# Reviewing a minibinder against a GNAT domain protein

The target is an acetyltransferase (GNAT) domain-containing protein from Pseudomonadota, and the sequence used may be just one domain of it. The site considered here lies on helices near its N-terminus.

Target sequence: MPDLHIVSMADAPRVAEAVAALLQELDPTGHRTATTLFPVVTETLSLQSVTGILATDEKGTAGLVMLNDCAAIYAGGRFGEITELWIRPDLRSQGLASRMLHKVREIGATRGWHRIEVGAPNRATWARTLAFYQREGFAEVGPRLRCLL

The starting design is a 93-residue minibinder: SSPREILEFFREVLPEMKEAVEKIENGELENPREVLEQMERIVKRSEIVIDKVDFDTEEEKKIKKELEKILEEMKKYFKEFKKIYKKIKKRRR

Structure prediction before any mutation:
């Protein structure tokens, strides 16, 4: 059973590797590697509003959740946003993601978050991820739009 | 442990920086400005990691010394890449 801990700067390589794996699955044509992500990972981990949770086992990194501590009037004030969720493929559908979300809910309760948000994928290959969030009590609230700057 | 994992990670990064130097020397690099910027960020963030991580045990202090040696090599590859990049930029019309 993987152990959970809060990410520190010392975990930056593990975070970079996990995010690289996630992004490769989302866009197989991309060229983002742990090396290319390392600077942005260390920059992001330096932010007070960012929290990460790592799951580790005897094989190494088993999972990652990255969180923003946010504020919005429409959300009732303080809330949490999940920006990355990744489970090592051999551990999927075995309850690890649910365990990690339980940890997120505990953090949110301590911090007084009114809700937790996450961007839902729009491709059919992500239906399993959407179903997971729905089983965990997440409900659709509308599309998320992006404008690159 | 985290210090050993950081060391293993730095050891994987270093040959990639060496390869980048070889590619720019051979004219094989499509985006040399972007690579230069990325190498600069890697060096800067590697220094920050070494500074912020605790190296308490004797073994961990030895790891820190090795990390510092790798960082010096990273800086050398970055400087070499930058020198070649400046030569290529001068030859552009």

All structures and binding outcomes below are computed, and none is measured. Each variant makes one or more swaps in the binder and is compared with the reference, the best design so far. The first reference is the starting design, which the prediction cannot place confidently on the target.

## 1. S2K/E5Q/V49Q

The binder's Ser2 and Glu5 lie in helix 1 and Val49 in helix 2, none with reliable contacts. Swapping them together is predicted to be deleterious. The placement stays uncertain, so contacts offer no explanation, and no single swap can be blamed.

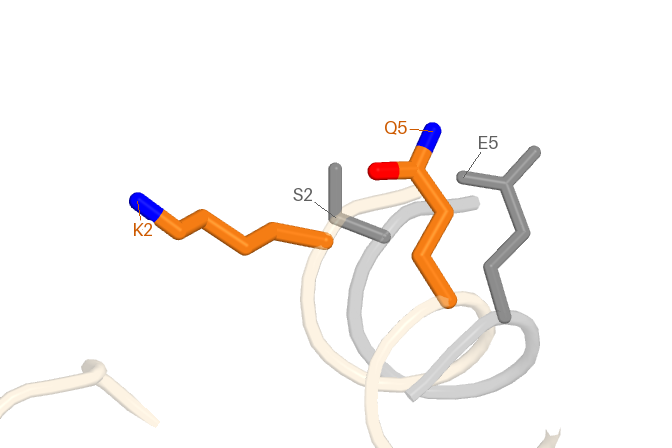
E5Q and S2K, with the old binder laid onto the new pose and no target residue near enough to draw; close-ups show old side chains in gray, new ones in orange and target residues in blue. Each close-up shows one of several predicted models, with close polar atoms joined by dashes; the text follows the consensus of the predictions, so the two can differ.

## 2. F9L/R41Q/S46A

This variant changes the binder's Phe9 in helix 1 and Arg41 and Ser46 in helix 2, whose partners are likewise unknown. The combination is predicted to be deleterious. It too lacks a dependable pose, and the starting design remains the reference.

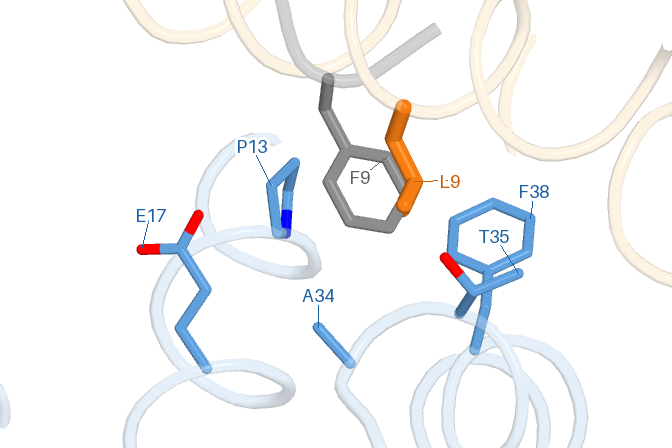
F9L beside the target's Pro13, Glu17, Ala34, Thr35 and Phe38.

## 3. F9L

Here the binder's Phe9, still without assigned contacts, alone becomes the smaller, nonaromatic leucine. The swap is predicted to be deleterious by itself. It may have contributed to the previous result, but no trustworthy pose shows why.

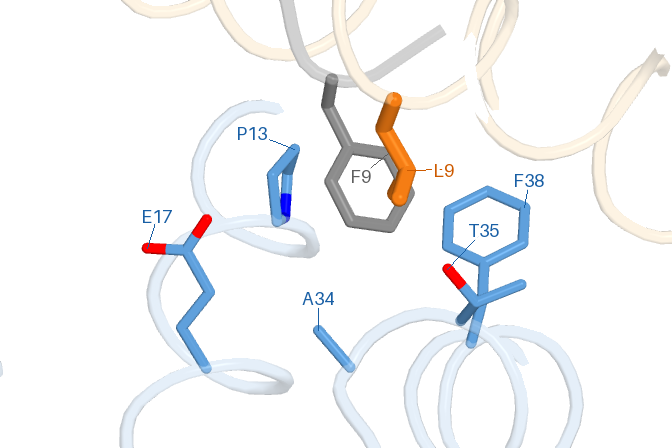
F9L with the target's Pro13, Glu17, Ala34, Thr35 and Phe38.

## 4. E5I

The binder's Glu5, an acidic helix 1 residue with no established partner, becomes hydrophobic isoleucine. This is predicted to be strongly beneficial, and the variant becomes the reference. The binder now has a defined pose, with Ile5 against the target's Arg14. Arginine has a hydrocarbon stem beneath its charged tip, which plausibly gives isoleucine a surface to cover.

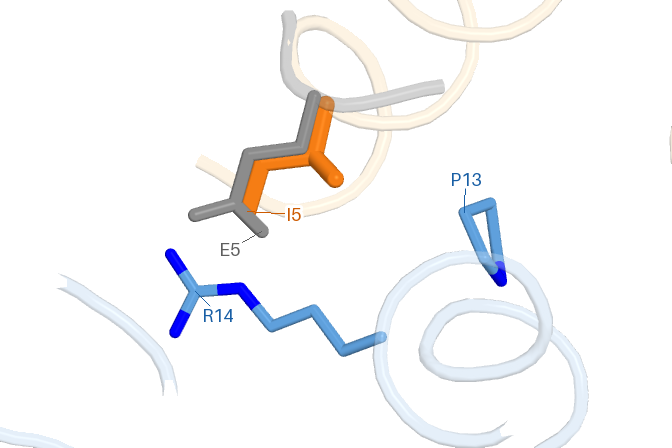
E5I near the target's Pro13 and Arg14.

## 5. K52R

The binder's Lys52, in helix 2, rests against the target's Met9. Arginine here is predicted to be neutral, so lysine stays. Arg52 keeps the Met9 contact, probably because both residues offer a long, flexible stem.

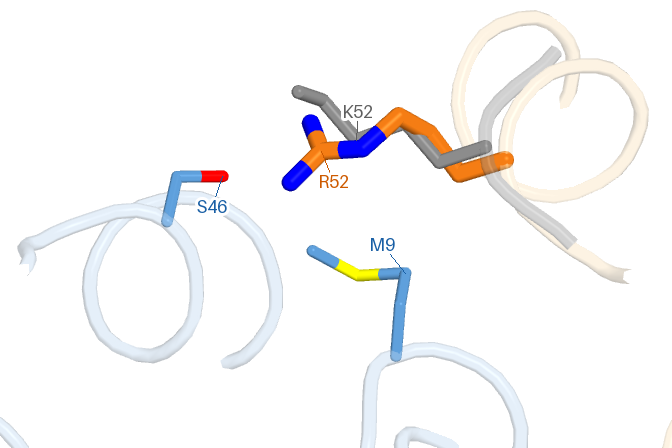
K52R with the target's Met9 and Ser46.

## 6. Q38L

In helix 2, the binder's Gln38 lies against the target's Thr36 and hydrogen-bonds to its backbone. The swap to leucine is predicted to be beneficial and is carried forward. Leu38 gives up the hydrogen bond, keeps the contact with Thr36 and reaches the target's Pro39. Covering the nonpolar proline ring seems to be worth more than the lost bond.

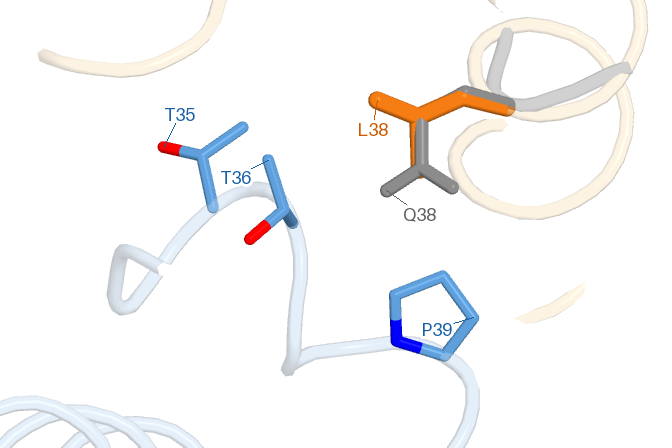
Q38L beside the target's Thr35, Thr36 and Pro39.

## 7. R45A

The binder's Arg45, in helix 2, contacts the target's Phe38, Pro39, Thr42 and Glu43. It also hydrogen-bonds to the target's Ser46 and to both backbone and side chain of Thr42. Cutting it back to alanine is predicted to be beneficial, giving a new reference.

Ala45 still touches Phe38, Pro39 and Thr42, without the hydrogen bonds. Elsewhere, the binder's Ile48 gains the target's Met9, while its Ser2 and Phe9 lose the target's Ala10 and Thr35, respectively. The shift suggests that a small side chain lets helix 2 seat better. A well-connected residue can still be worth replacing.

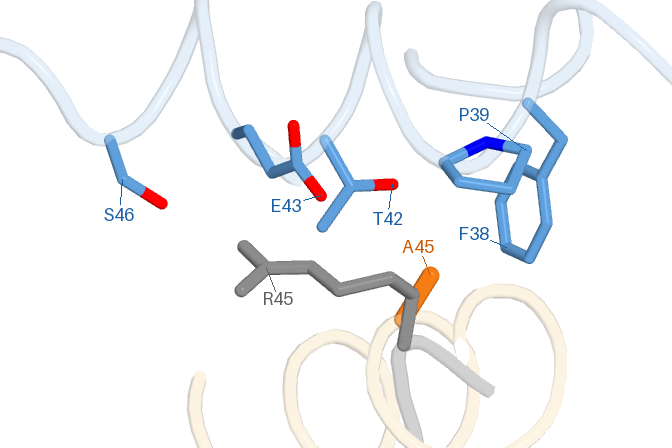
R45A among the target's Phe38, Pro39, Thr42, Glu43 and Ser46.

## 8. K52R

Arginine is tried again at the binder's Lys52, which still contacts the target's Met9 in the updated reference. Once more the swap is predicted to be neutral and is left out. Arg52 keeps Met9 and adds a hydrogen bond to the target's Ser46, perhaps worth little because water competes for the same groups.

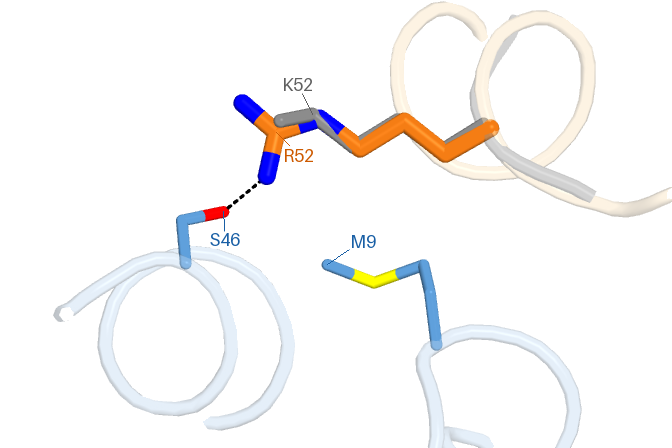
K52R near the target's Met9 and Ser46.

## 9. F9L

The binder's Phe9 now has identifiable partners: the target's Pro13, Ala34 and Phe38. Replacing it with leucine is predicted to be deleterious, so phenylalanine stays.

Leu9 keeps those partners and adds the target's Thr35, but the interface rearranges. The binder's Ser2 gains the target's Ala10, its Phe10 gains Phe38, and its Ile5 moves from Arg14 to Pro13. The binder's Leu38 also loses the target's Thr36. The aromatic ring probably fills this space in a way that holds both helices in position.

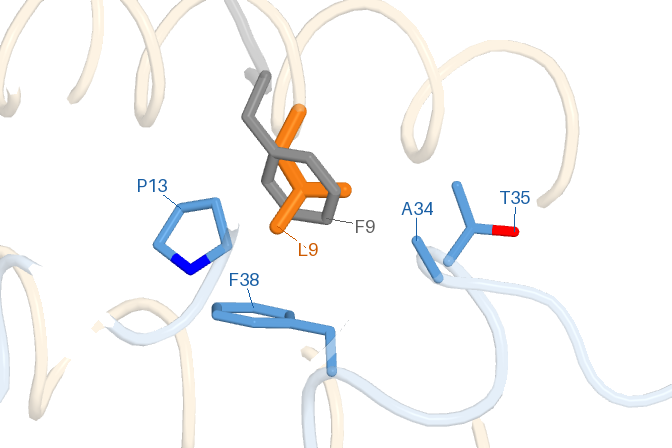
F9L against the target's Pro13, Ala34, Thr35 and Phe38.

## 10. I42Q

The binder's Ile42, in helix 2, leans on the target's Pro39. Glutamine is predicted to be neutral and is not adopted. Gln42 retains Pro39 and hydrogen-bonds to the backbone of the target's Thr35, a residue that the binder's Phe9 also regains. These gains may simply offset the cost of a more polar side chain.

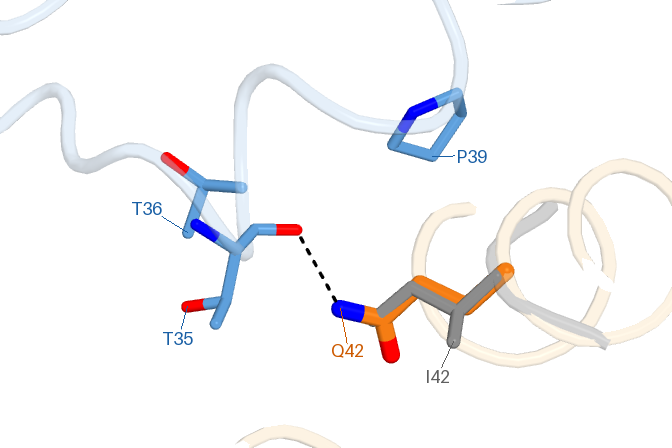
I42Q with the target's Thr35, Thr36 and Pro39.

## 11. R41N

The binder's Arg41, in helix 2, touches the target's Pro39 and forms a salt bridge with its Glu43. Shortening it to asparagine is predicted to be neutral, leaving the reference unchanged. Asn41 keeps Pro39 but loses the salt bridge, which suggests that this charge pair contributes little.

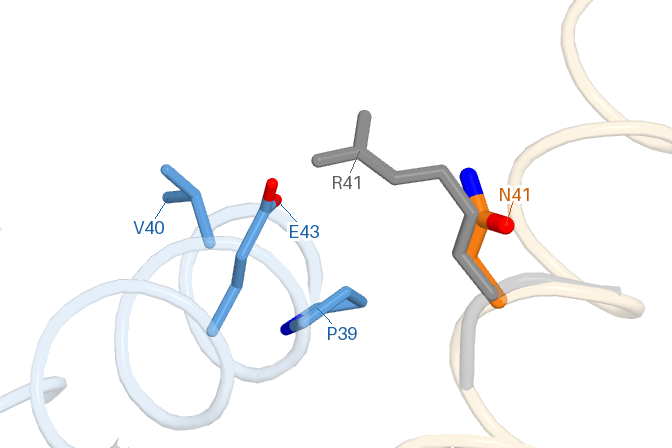
R41N near the target's Pro39, Val40 and Glu43.

## 12. E12K/P15G/S46A

The binder's Glu12 and Pro15, in helix 1, have no consistent target partner, while its Ser46 in helix 2 grazes the target's Phe38. Together the swaps are predicted to be beneficial, and all enter the reference.

Lys12 brushes the target's Ala34 and Thr35, Gly15 makes no lasting contact, and Ala46 still only grazes Phe38. Such faint contacts do not explain the gain. Charge reversal, removal of a helix-distorting proline or alanine's helix preference could each matter, but no variant separates them. S46A also appeared in variant 2, where F9L clouds its effect.

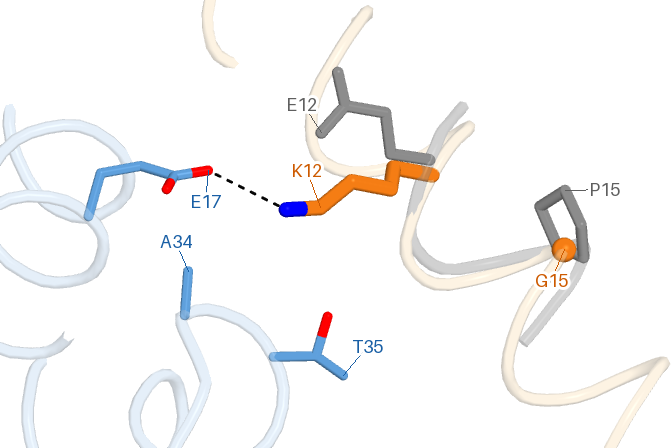
E12K and P15G with the target's Glu17, Ala34 and Thr35.

## 13. R41Y

The binder's Arg41, still beside the target's Pro39 and paired with its Glu43, now becomes tyrosine. The swap is predicted to be neutral, and arginine is retained. Like asparagine, Tyr41 keeps Pro39 without the salt bridge, so this position appears tolerant of both size and charge.

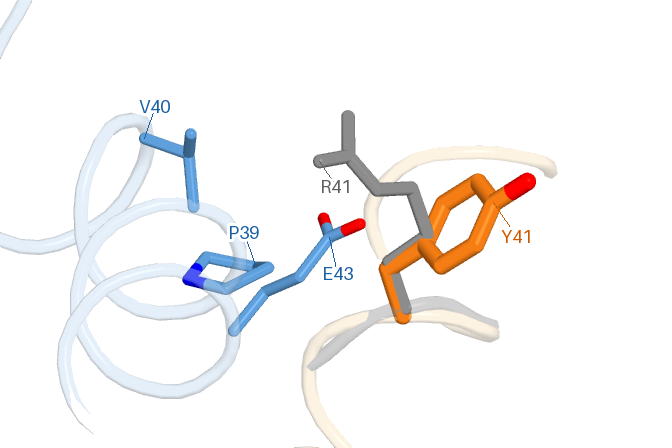
R41Y beside the target's Pro39, Val40 and Glu43.

## 14. A46Y

The binder's Ala46 makes only glancing contact with the target's Phe38. Enlarging it to tyrosine is predicted to be strongly deleterious, so alanine remains. Tyr46 does make fuller contact with Phe38, so the contacts alone do not account for the loss. The ring may crowd the interface or the binder's own helices.

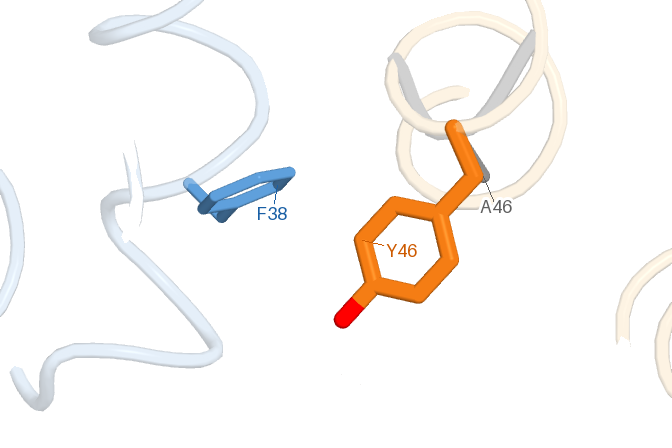
A46Y next to the target's Phe38.

## 15. D51K

The binder's Asp51, in helix 2, has no persistent contact with the target. Reversing its charge is predicted to be neutral, and aspartate stays. Lys51 finds no partner either, though the neighboring Lys52 gains a hydrogen bond to the target's Ser46. As in variant 8, that bond brings no evident advantage.

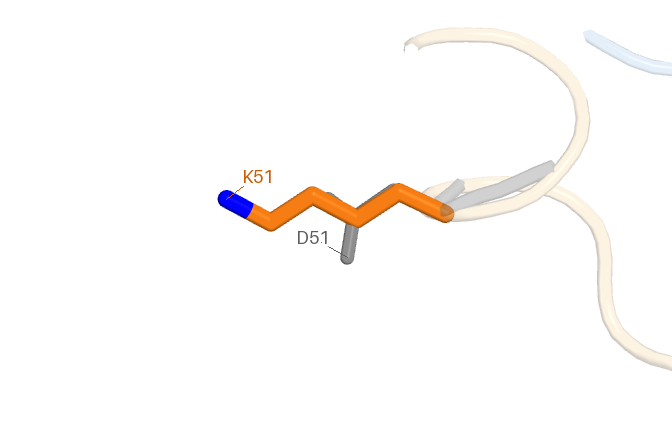
D51K, with no target residue close enough to draw.

## What this target wants from a binder

The best design is variant 12, carrying E5I/E12K/P15G/Q38L/R45A/S46A: SSPRIILEFFRKVLGEMKEAVEKIENGELENPREVLELMERIVKAAEIVIDKVDFDTEEEKKIKKELEKILEEMKKYFKEFKKIYKKIKKRRR

It is predicted to be a large improvement on the start, with a confidently modelled interface.

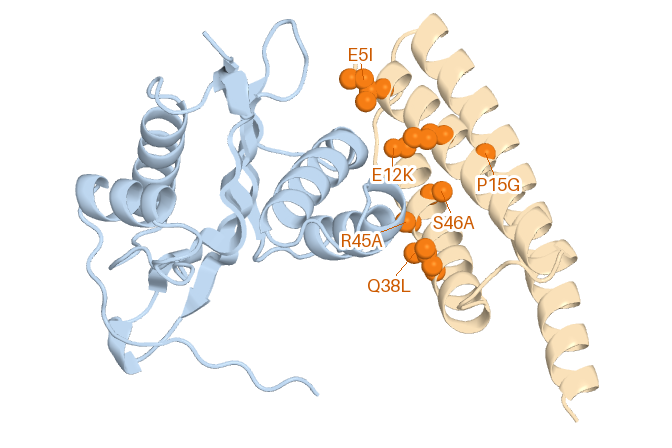
The final complex, with the target in pale blue, the binder in pale orange and side chains that differ from the start as orange spheres.

The predictions favor a mostly nonpolar face across two helices. On helix 1, they favor the binder's hydrophobic Ile5 against the target's Arg14, and its aromatic Phe9 against Pro13, Ala34 and Phe38. On helix 2, they favor the binder's Leu38 over the target's Thr36 and Pro39, with small side chains at binder positions 45 and 46 near the target's Phe38.

Other modelled contacts were never varied individually. The binder's Ile6 covers the target's Ala10 and Pro13, and its Val13 and Glu16 meet Thr35, the latter with a hydrogen bond. The binder's Ile48, Val49 and Val53 gather around the target's Met9.

Binder positions 41, 42, 51 and 52 tolerate the single swaps tried, and extra polar bonds there bring no predicted gain. The predictions argue against glutamate at binder position 5, leucine at 9, arginine at 45 and, emphatically, tyrosine at 46.